Designing a minibinder against SecB

An arginine, flanked by a glutamine and a glutamate, projects from a strand of the bacterial protein-export protein SecB. That strand and the helices beside it form the target site for a 70-residue minibinder.

Target sequence: MTENAQAAQPVFSIEKLYVKDLSLEVPNAPKIFLDRENPQINVQLRTEASNVDEGVFEVTLTVTVSSKLPEDRTVFLVEVAQAGIFQIRNIPEGDLEAVMMIGCPNILFPYARESVSDAITRAGFQPVVLAPVNFESLYQAQQQQQAAAAAQAGELPIQ

Starting binder: LEPISRDDLTPEELAIVEELAGGKDAEPKFRREDVEDDDDGDDYYYIFASFFYRDKNGNFVYDIVYFRRQ

In silico complex, binder last:
């Protein structure tokens, strides 16, 4: 193994993983279990990153799954806020954003997925399988659109 | 991911995106991802709407909502 460790090499470590919030609501039970209409399932993901100390960040992936029938009748509402404390050091400032918006949510997502599935099953419903999310592709597409918009405004050339 | 416009979303999907966007300073970005299933050949795609911004405390926030279409 070649020794490639140099002074100021990047540091990334997971200090702690935890659920900050877990909520489950079935507000229209028991009658909602008699309804045979097909509900609409909506999934929202939110990644939040905050600096809690020098080189130490809390990254939270919040998954919200709602199931609703017409006339805004809620079947269930599940929210899981899966968090981690990460040490992220000795990387270019521009790369920090990508680590927190790609790397961290990729680590958190399997835990959030399991918690969501478990909650829905405990509520008496068939589990909802969360779609695979390619955080890297979404983030990179976001960056490409921002660069193109800036170039159209005359701020940056398009490569 | 292929960028698309809000005109590619149904009124129901737009209502969901607009509810998520309420009060935010960021405009949504719309994207499409085509998925090929090597096993059976029923192709499908996802429509993503996303918002990237800093909140009032300066923290990074990335909101994503998605819809599956076939």
């Amino acid at each position: 193994m070649t020794e490639n460790a140099q002074a100021a090499q990047p540091v990334f470590s997971i200090e702690k993983l935890y659920v900050k919030d877990l909520s489950l609501e079935v507000p229209n039970a028991p009658k909602i279990f008699l309804d045979r209409e097909n509900p609409q399932i909506n999934v929202q993901l939110r990644t939040e990153a905050s600096n809690v100390d020098e080189g130490v960040f809390e990254v939270t992936l919040t998954v919200t799954v709602s199931s609703k029938l017409p006339e805004d009748r809620t079947v269930f509402l599940v929210e899981v806020a899966q968090a981690g404390i990460f040490q992220i050091r000795n990387i270019p400032e521009g790369d920090l954003e990508a680590v927190m918006m790609i790397g961290c949510p990729n680590i958190l997502f399997p835990y959030a997925r399991e918690s969501v599935s478990d909650a829905i099953t405990r509520a008496g419903f068939q589990p909802v399988v969360l779609a695979p999310v390619n955080f890297e592709s979404l983030y990179q597409a976001q960056q490409q659109q921002q660069a193109a918009a800036a170039a159209q405004a005359g701020e940056l050339p398009i490569q | 991911l292929e960028p698309i416009s809000r005109d590619d979303l149904t009124p129901e999907e737009l209502a969901i995106v607009e509810e998520l966007a309420g009060g935010k300073d960021a405009e949504p970005k719309f994207r499409r991802e085509d998925v090929e299933d090597d096993d059976d050949g029923d192709d499908y795609y996802y429509i993503f709407a996303s918002f990237f911004y800093r909140d009032k405390n300066g923290n990074f926030v990335y909101d994503i909502v998605y819809f599956r279409r076939q």

All structures and outcomes here come from computation, not from measurements of binding. Each mutant is made from the best design so far, initially the starting binder, and compared with it.

1. Might the I64W mutant be expected to bind the target more poorly? Prediction: Yes, much poorer binding is expected. Binder I64, in strand 3, pairs its backbone with that of target L45. With tryptophan there, the binder cannot be placed reliably on SecB. The large ring may not fit where the strands meet.

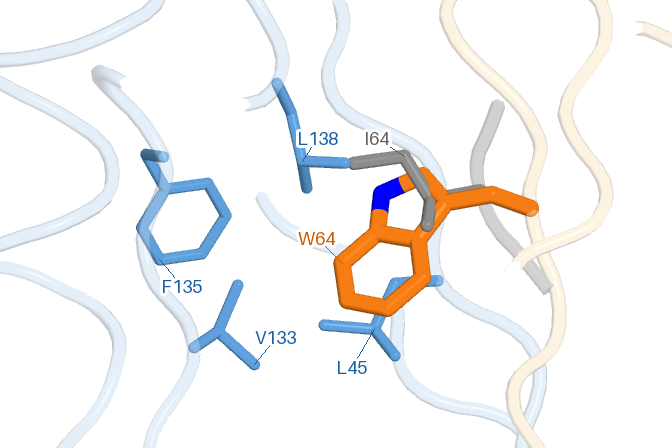
I64W beside target L45, V133, F135 and L138, with the old side chain gray, the new one orange and target residues blue. Only one of the repeated predictions is pictured each time, with dashes for its possible hydrogen bonds; the discussion ignores those that don't recur across predictions.

2. Is binding preserved in the F60N mutant? Prediction: Yes, it should be essentially preserved. Binder F60, in strand 3, lies against target E97 and M100. Asparagine meets target M101 instead and keeps the backbone hydrogen bond to target A49, suggesting that the ring is dispensable. The substitution is not carried forward.

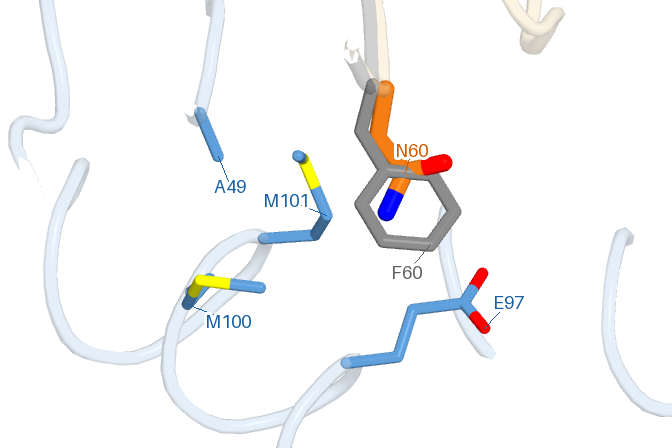
F60N with target A49, E97, M100 and M101.

3. How does a mutant with L20S, R31S, Y46M and V61S compare with the best design so far? Prediction: It probably matches it. Binder positions 20 and 46 loosen their contacts with target Q44 and A131 respectively, position 31 loses its hydrogen bond to target Q145, and position 61 leaves target R46. New contacts, including a salt bridge from binder R54 to target E97, may compensate. The set is not kept.

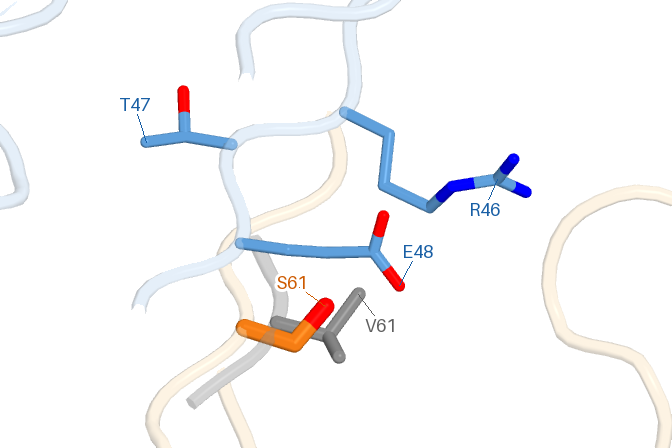
V61S with target R46, T47 and E48.

4. Suppose R31F is introduced. What happens to binding? Prediction: It likely improves greatly. Binder R31, in strand 1, hydrogen-bonds to target Q145, whereas phenylalanine rests against both A141 and Q145 on that helix. Binder K29, F60 and Y62 also gain contacts. A flat, nonpolar ring plausibly covers the small alanine better than a flexible, charged chain does. R31F is carried forward.

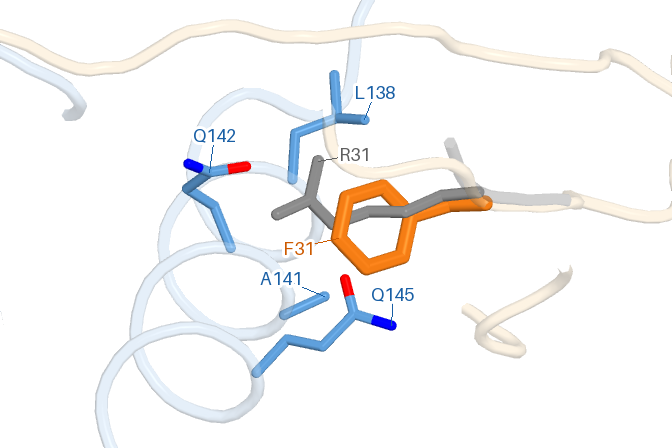
R31F with target L138, A141, Q142 and Q145.

5. Might D63R be expected to weaken binding? Prediction: Yes, far weaker binding is expected. Binder D63, in strand 3, forms a salt bridge with target R46. Arginine puts positive charge beside positive charge, and binder Y53 loses its hydrogen bond to the same target residue. Turning attraction into repulsion is the likely cause. D63 stays.

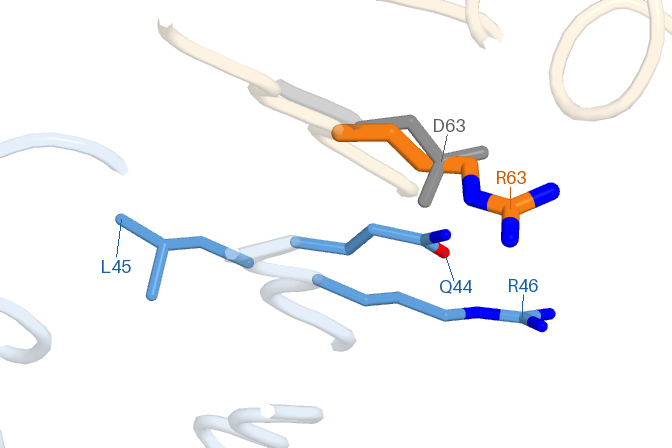
D63R with target Q44, L45 and R46.

6. Is binding preserved with K24V, K29T, F30H and D63E? Prediction: No, it is expected to fall. Binder E63 keeps the salt bridge to target R46 and adds a hydrogen bond to target Q44. Binder T29 hydrogen-bonds to target Q142, V24 removes a positive charge near target R46, and position 30 still only grazes target Q145. These contacts do not explain the decline, and no single substitution can be blamed. All are dropped.

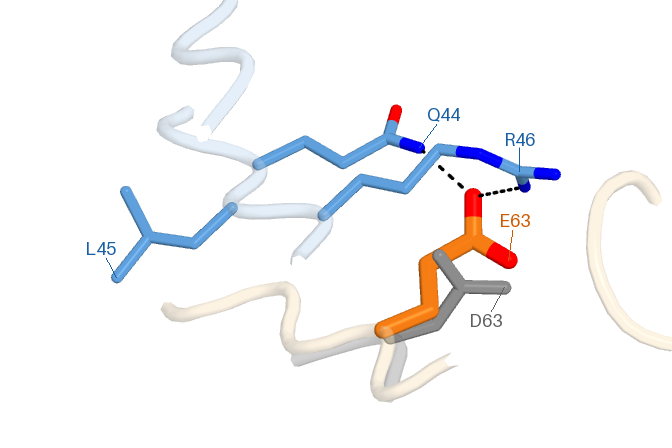
D63E with target Q44, L45 and R46.

7. How does I16Y fare against the best design so far? Prediction: It probably performs about as well. Binder I16, in helix 1, only brushes target N42. The larger tyrosine makes fuller contact, but binder Y53 loses its hydrogen bond to target R46, perhaps offsetting the gain. I16 is retained.

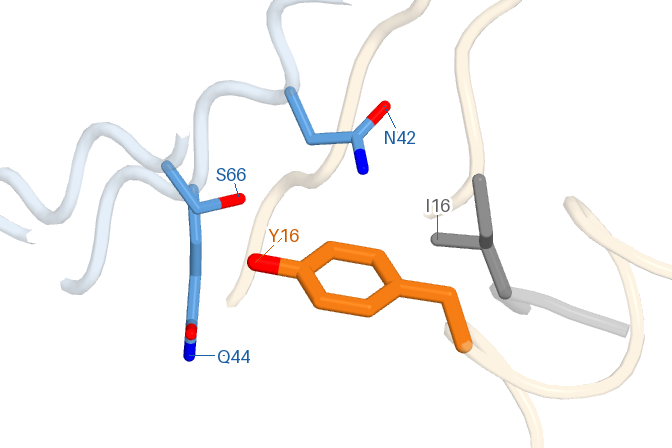
I16Y with target N42, Q44 and S66.

8. Suppose the binder carries Y62I. What happens to binding? Prediction: It probably weakens. From strand 3, binder Y62 nestles among target M101, Y139 and Q142 and hydrogen-bonds to the backbone of target L138 and Y139. Isoleucine keeps the strand pairing with target T47 and the M101 contact but loses the rest. Shorter and without a hydroxyl, it apparently cannot reach the helix bearing target Y139. Y62 stays.

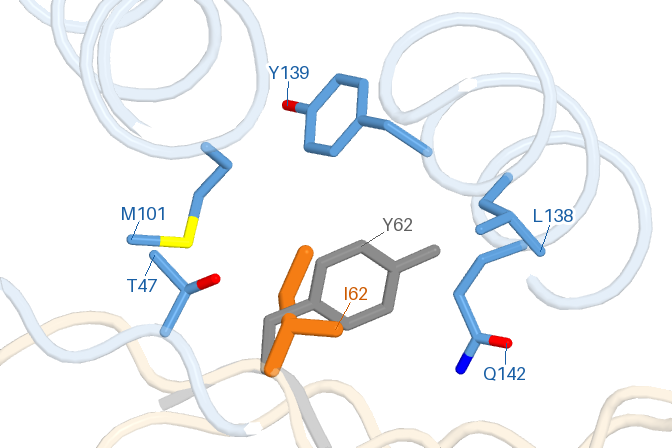
Y62I with target T47, M101, L138, Y139 and Q142.

9. Might the F51D mutant be expected to bind more poorly? Prediction: Yes, a large loss is expected. Binder F51, in strand 2, scarcely reaches target Q142, yet aspartate leaves no dependable model of the complex. So slight a contact cannot explain this. A charge in place of a hydrophobic residue may disturb the binder's own fold. The substitution is discarded.

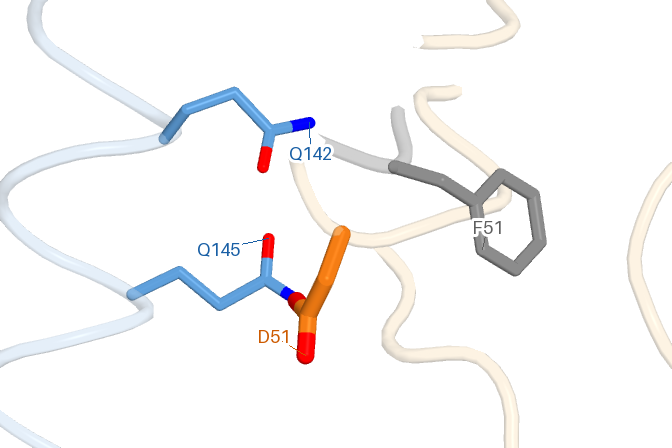
F51D with target Q142 and Q145.

10. Is binding preserved in the F60L mutant? Prediction: It should be preserved and improved. Leucine in strand 3 keeps the backbone bond to target A49 and the contacts with target E97 and M101, giving up M100. No added contact explains the gain, though a smaller nonpolar side chain may sit more comfortably here. F60L is carried forward.

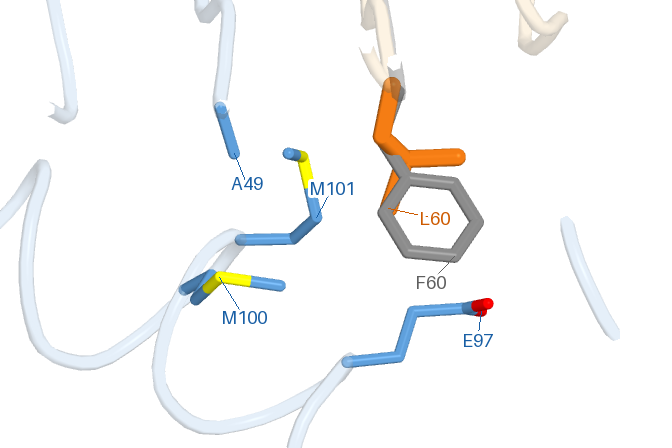
F60L with target A49, E97, M100 and M101.

11. How does a mutant with L20R, A21L, F51A and Y66I compare with the best design so far? Prediction: It probably outperforms it. Binder L20 has no stable target contact at this stage. R20 hydrogen-bonds to target S66 and, through its backbone, to target Q44 and R46, despite lying near the positive target K68. Binder L21 and A51 make only glancing contacts, I66 meets target V43 and L45 as tyrosine does, and binder D63 gains a hydrogen bond to target Q44. The added bonds may help, but no substitution can be credited alone. All four are carried forward.

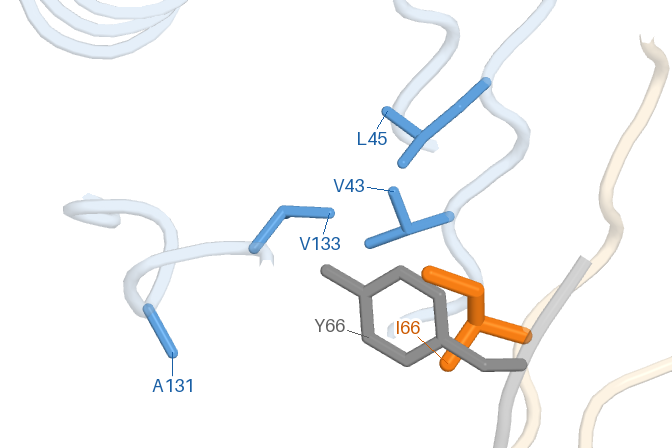
Y66I with target V43, L45, A131 and V133.

12. Suppose R20S is introduced. What happens to binding? Prediction: Probably little changes. Serine in helix 1 gives up the hydrogen bond to target S66 and removes the like charge near target K68, while the backbone bonds to target Q44 and R46 persist. The backbone may matter more here than the side chain. R20 is retained.

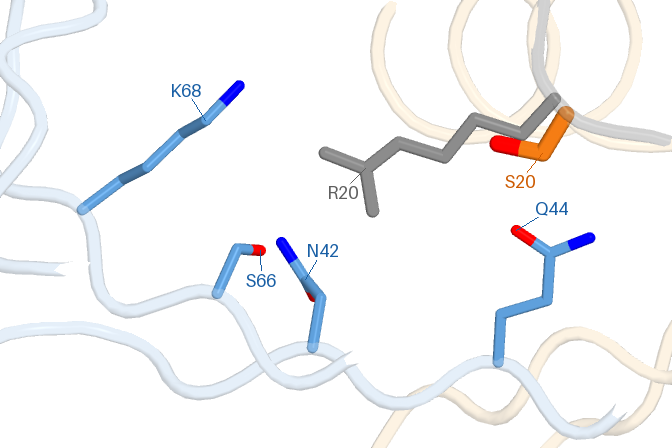
R20S with target N42, Q44, S66 and K68.

13. Might F67Y be expected to reduce binding? Prediction: Yes, poorer binding is expected. Binder F67, in strand 3, skims target N42, and tyrosine lies more fully against it. Target Q44 gains contacts with binder R20 but loses its hydrogen bond to binder D63. This exchange does not clearly account for the decline. F67 stays.

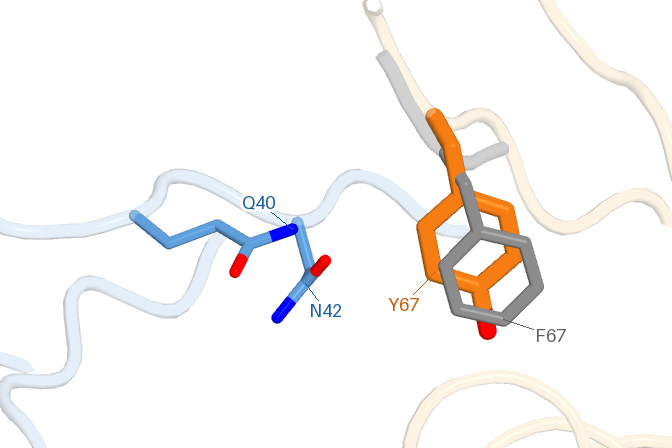
F67Y with target Q40 and N42.

14. Is binding preserved in the F52H mutant? Prediction: No, it is likely reduced. Binder F52, in strand 2, sits against target E97, M101, Y139 and Q142. Histidine adds a hydrogen bond to E97 but loses touch with M101. The polar bond seems a poor trade for nonpolar contact with the methionine. F52 is kept.

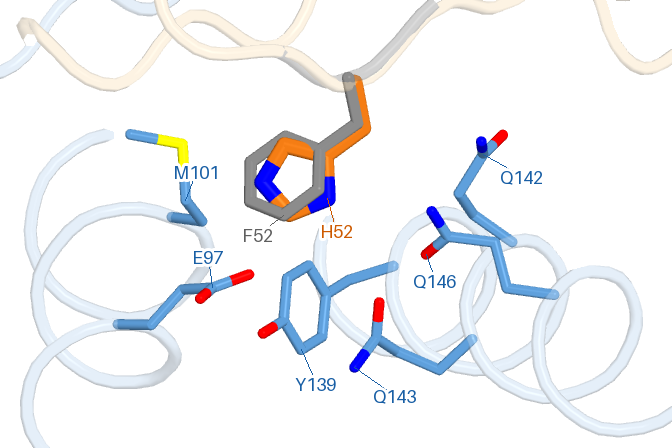
F52H with target E97, M101, Y139 and Q142.

15. How does N59Q fare against the best design so far? Prediction: It probably matches it. Binder N59, in strand 3, touches target S50. The longer glutamine keeps that contact and also reaches target E48, forming a hydrogen bond. Such a bond may add little if water can serve both partners equally well. N59 remains.

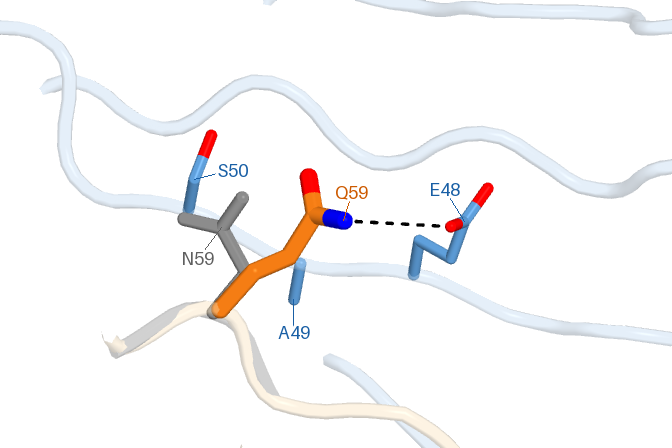
N59Q with target E48, A49 and S50.

16. Suppose I16V, R20N, Y46W and V65I are introduced together. What happens to binding? Prediction: Little change is expected. Binder position 16 loses its faint contact with target N42, and N20 keeps only the backbone bond to target Q44. Binder W46 still just grazes target A131, and I65 rests on target Q44 as valine does. These positions appear tolerant, although opposing effects could cancel. The set is not kept.

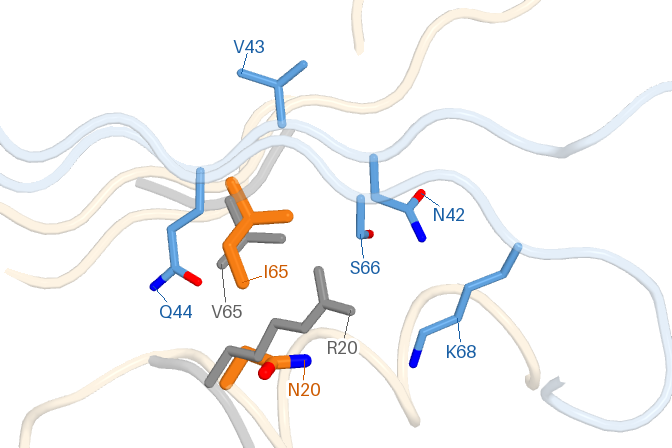
R20N and V65I with target N42, V43, Q44, S66 and K68.

17. Might the K29Q mutant be expected to bind more poorly? Prediction: No, binding should be similar. Binder K29, in strand 1, lies along target Q145, and glutamine touches both Q142 and Q145. These neutral target residues seem to have no need of a positive partner. K29 stays.

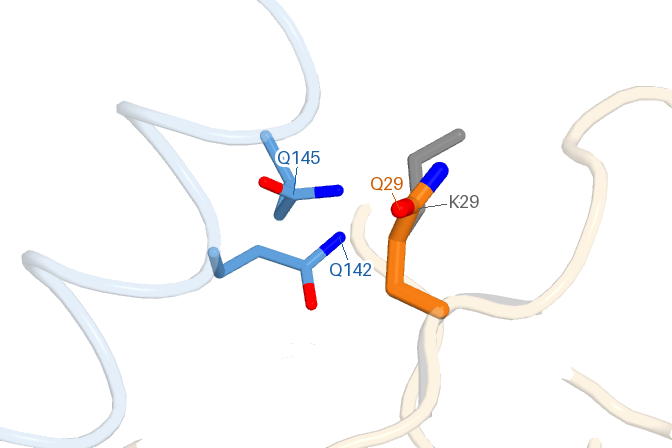
K29Q with target Q142 and Q145.

18. Is binding preserved with A15E, N57D, Y62Q and I66F? Prediction: No, it is expected to weaken. Binder positions 15 and 57 make no lasting target contact before or after, and F66 keeps the contacts with target V43 and L45. Binder Q62 still pairs with target T47 but loses target M101, L138, Y139 and Q142, while binder R20 loses its backbone bonds. Given Y62I, losing the tyrosine is a plausible cause, though this mutant does not isolate it. None is kept.

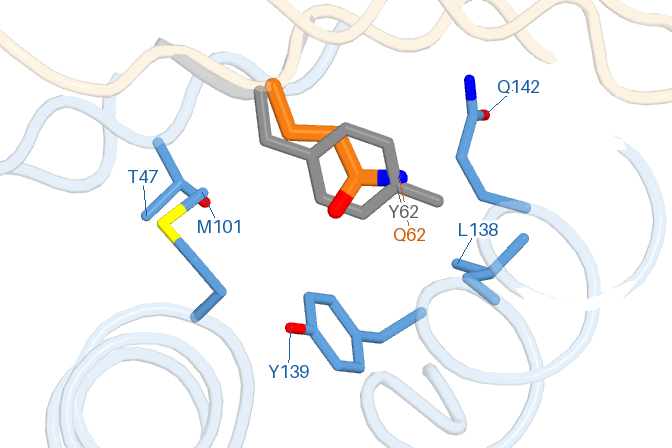
Y62Q with target T47, M101, L138, Y139 and Q142.

The best design overall is mutant 11, which carries L20R, A21L, R31F, F51A, F60L and Y66I and is predicted to bind far better than the starting binder.

Final sequence: LEPISRDDLTPEELAIVEERLGGKDAEPKFFREDVEDDDDGDDYYYIFASAFYRDKNGNLVYDIVIFRRQ

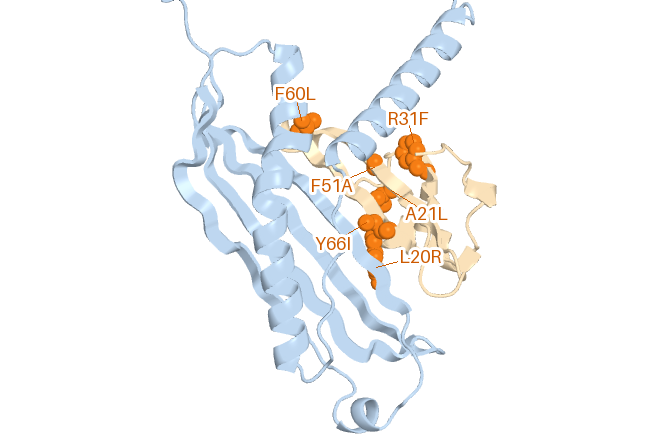
The whole final complex, with the target pale blue, the binder pale orange and side chains that differ from the start as orange spheres.

The predictions favor a binder that extends SecB's sheet, pairing the backbones of binder positions 60, 62, 64 and 66 with target A49, T47, L45 and V43. Along that binder strand, they prefer leucine at 60 and an acidic residue at 63, opposite target R46, with aspartate the best supported. Against the target's helices they favor aromatic binder residues: phenylalanine at 31 over target A141, phenylalanine at 52 against target M101, and tyrosine at 62 reaching the backbone of target L138.

The predictions disfavor a binder with positive charge at 63, tryptophan at 64, aspartate at 51, histidine at 52, tyrosine at 67 or a smaller, nonaromatic residue at 62. Binder positions 16, 20, 29 and 59 appear more forgiving, and an extra contact or hydrogen bond does not by itself ensure better predicted binding.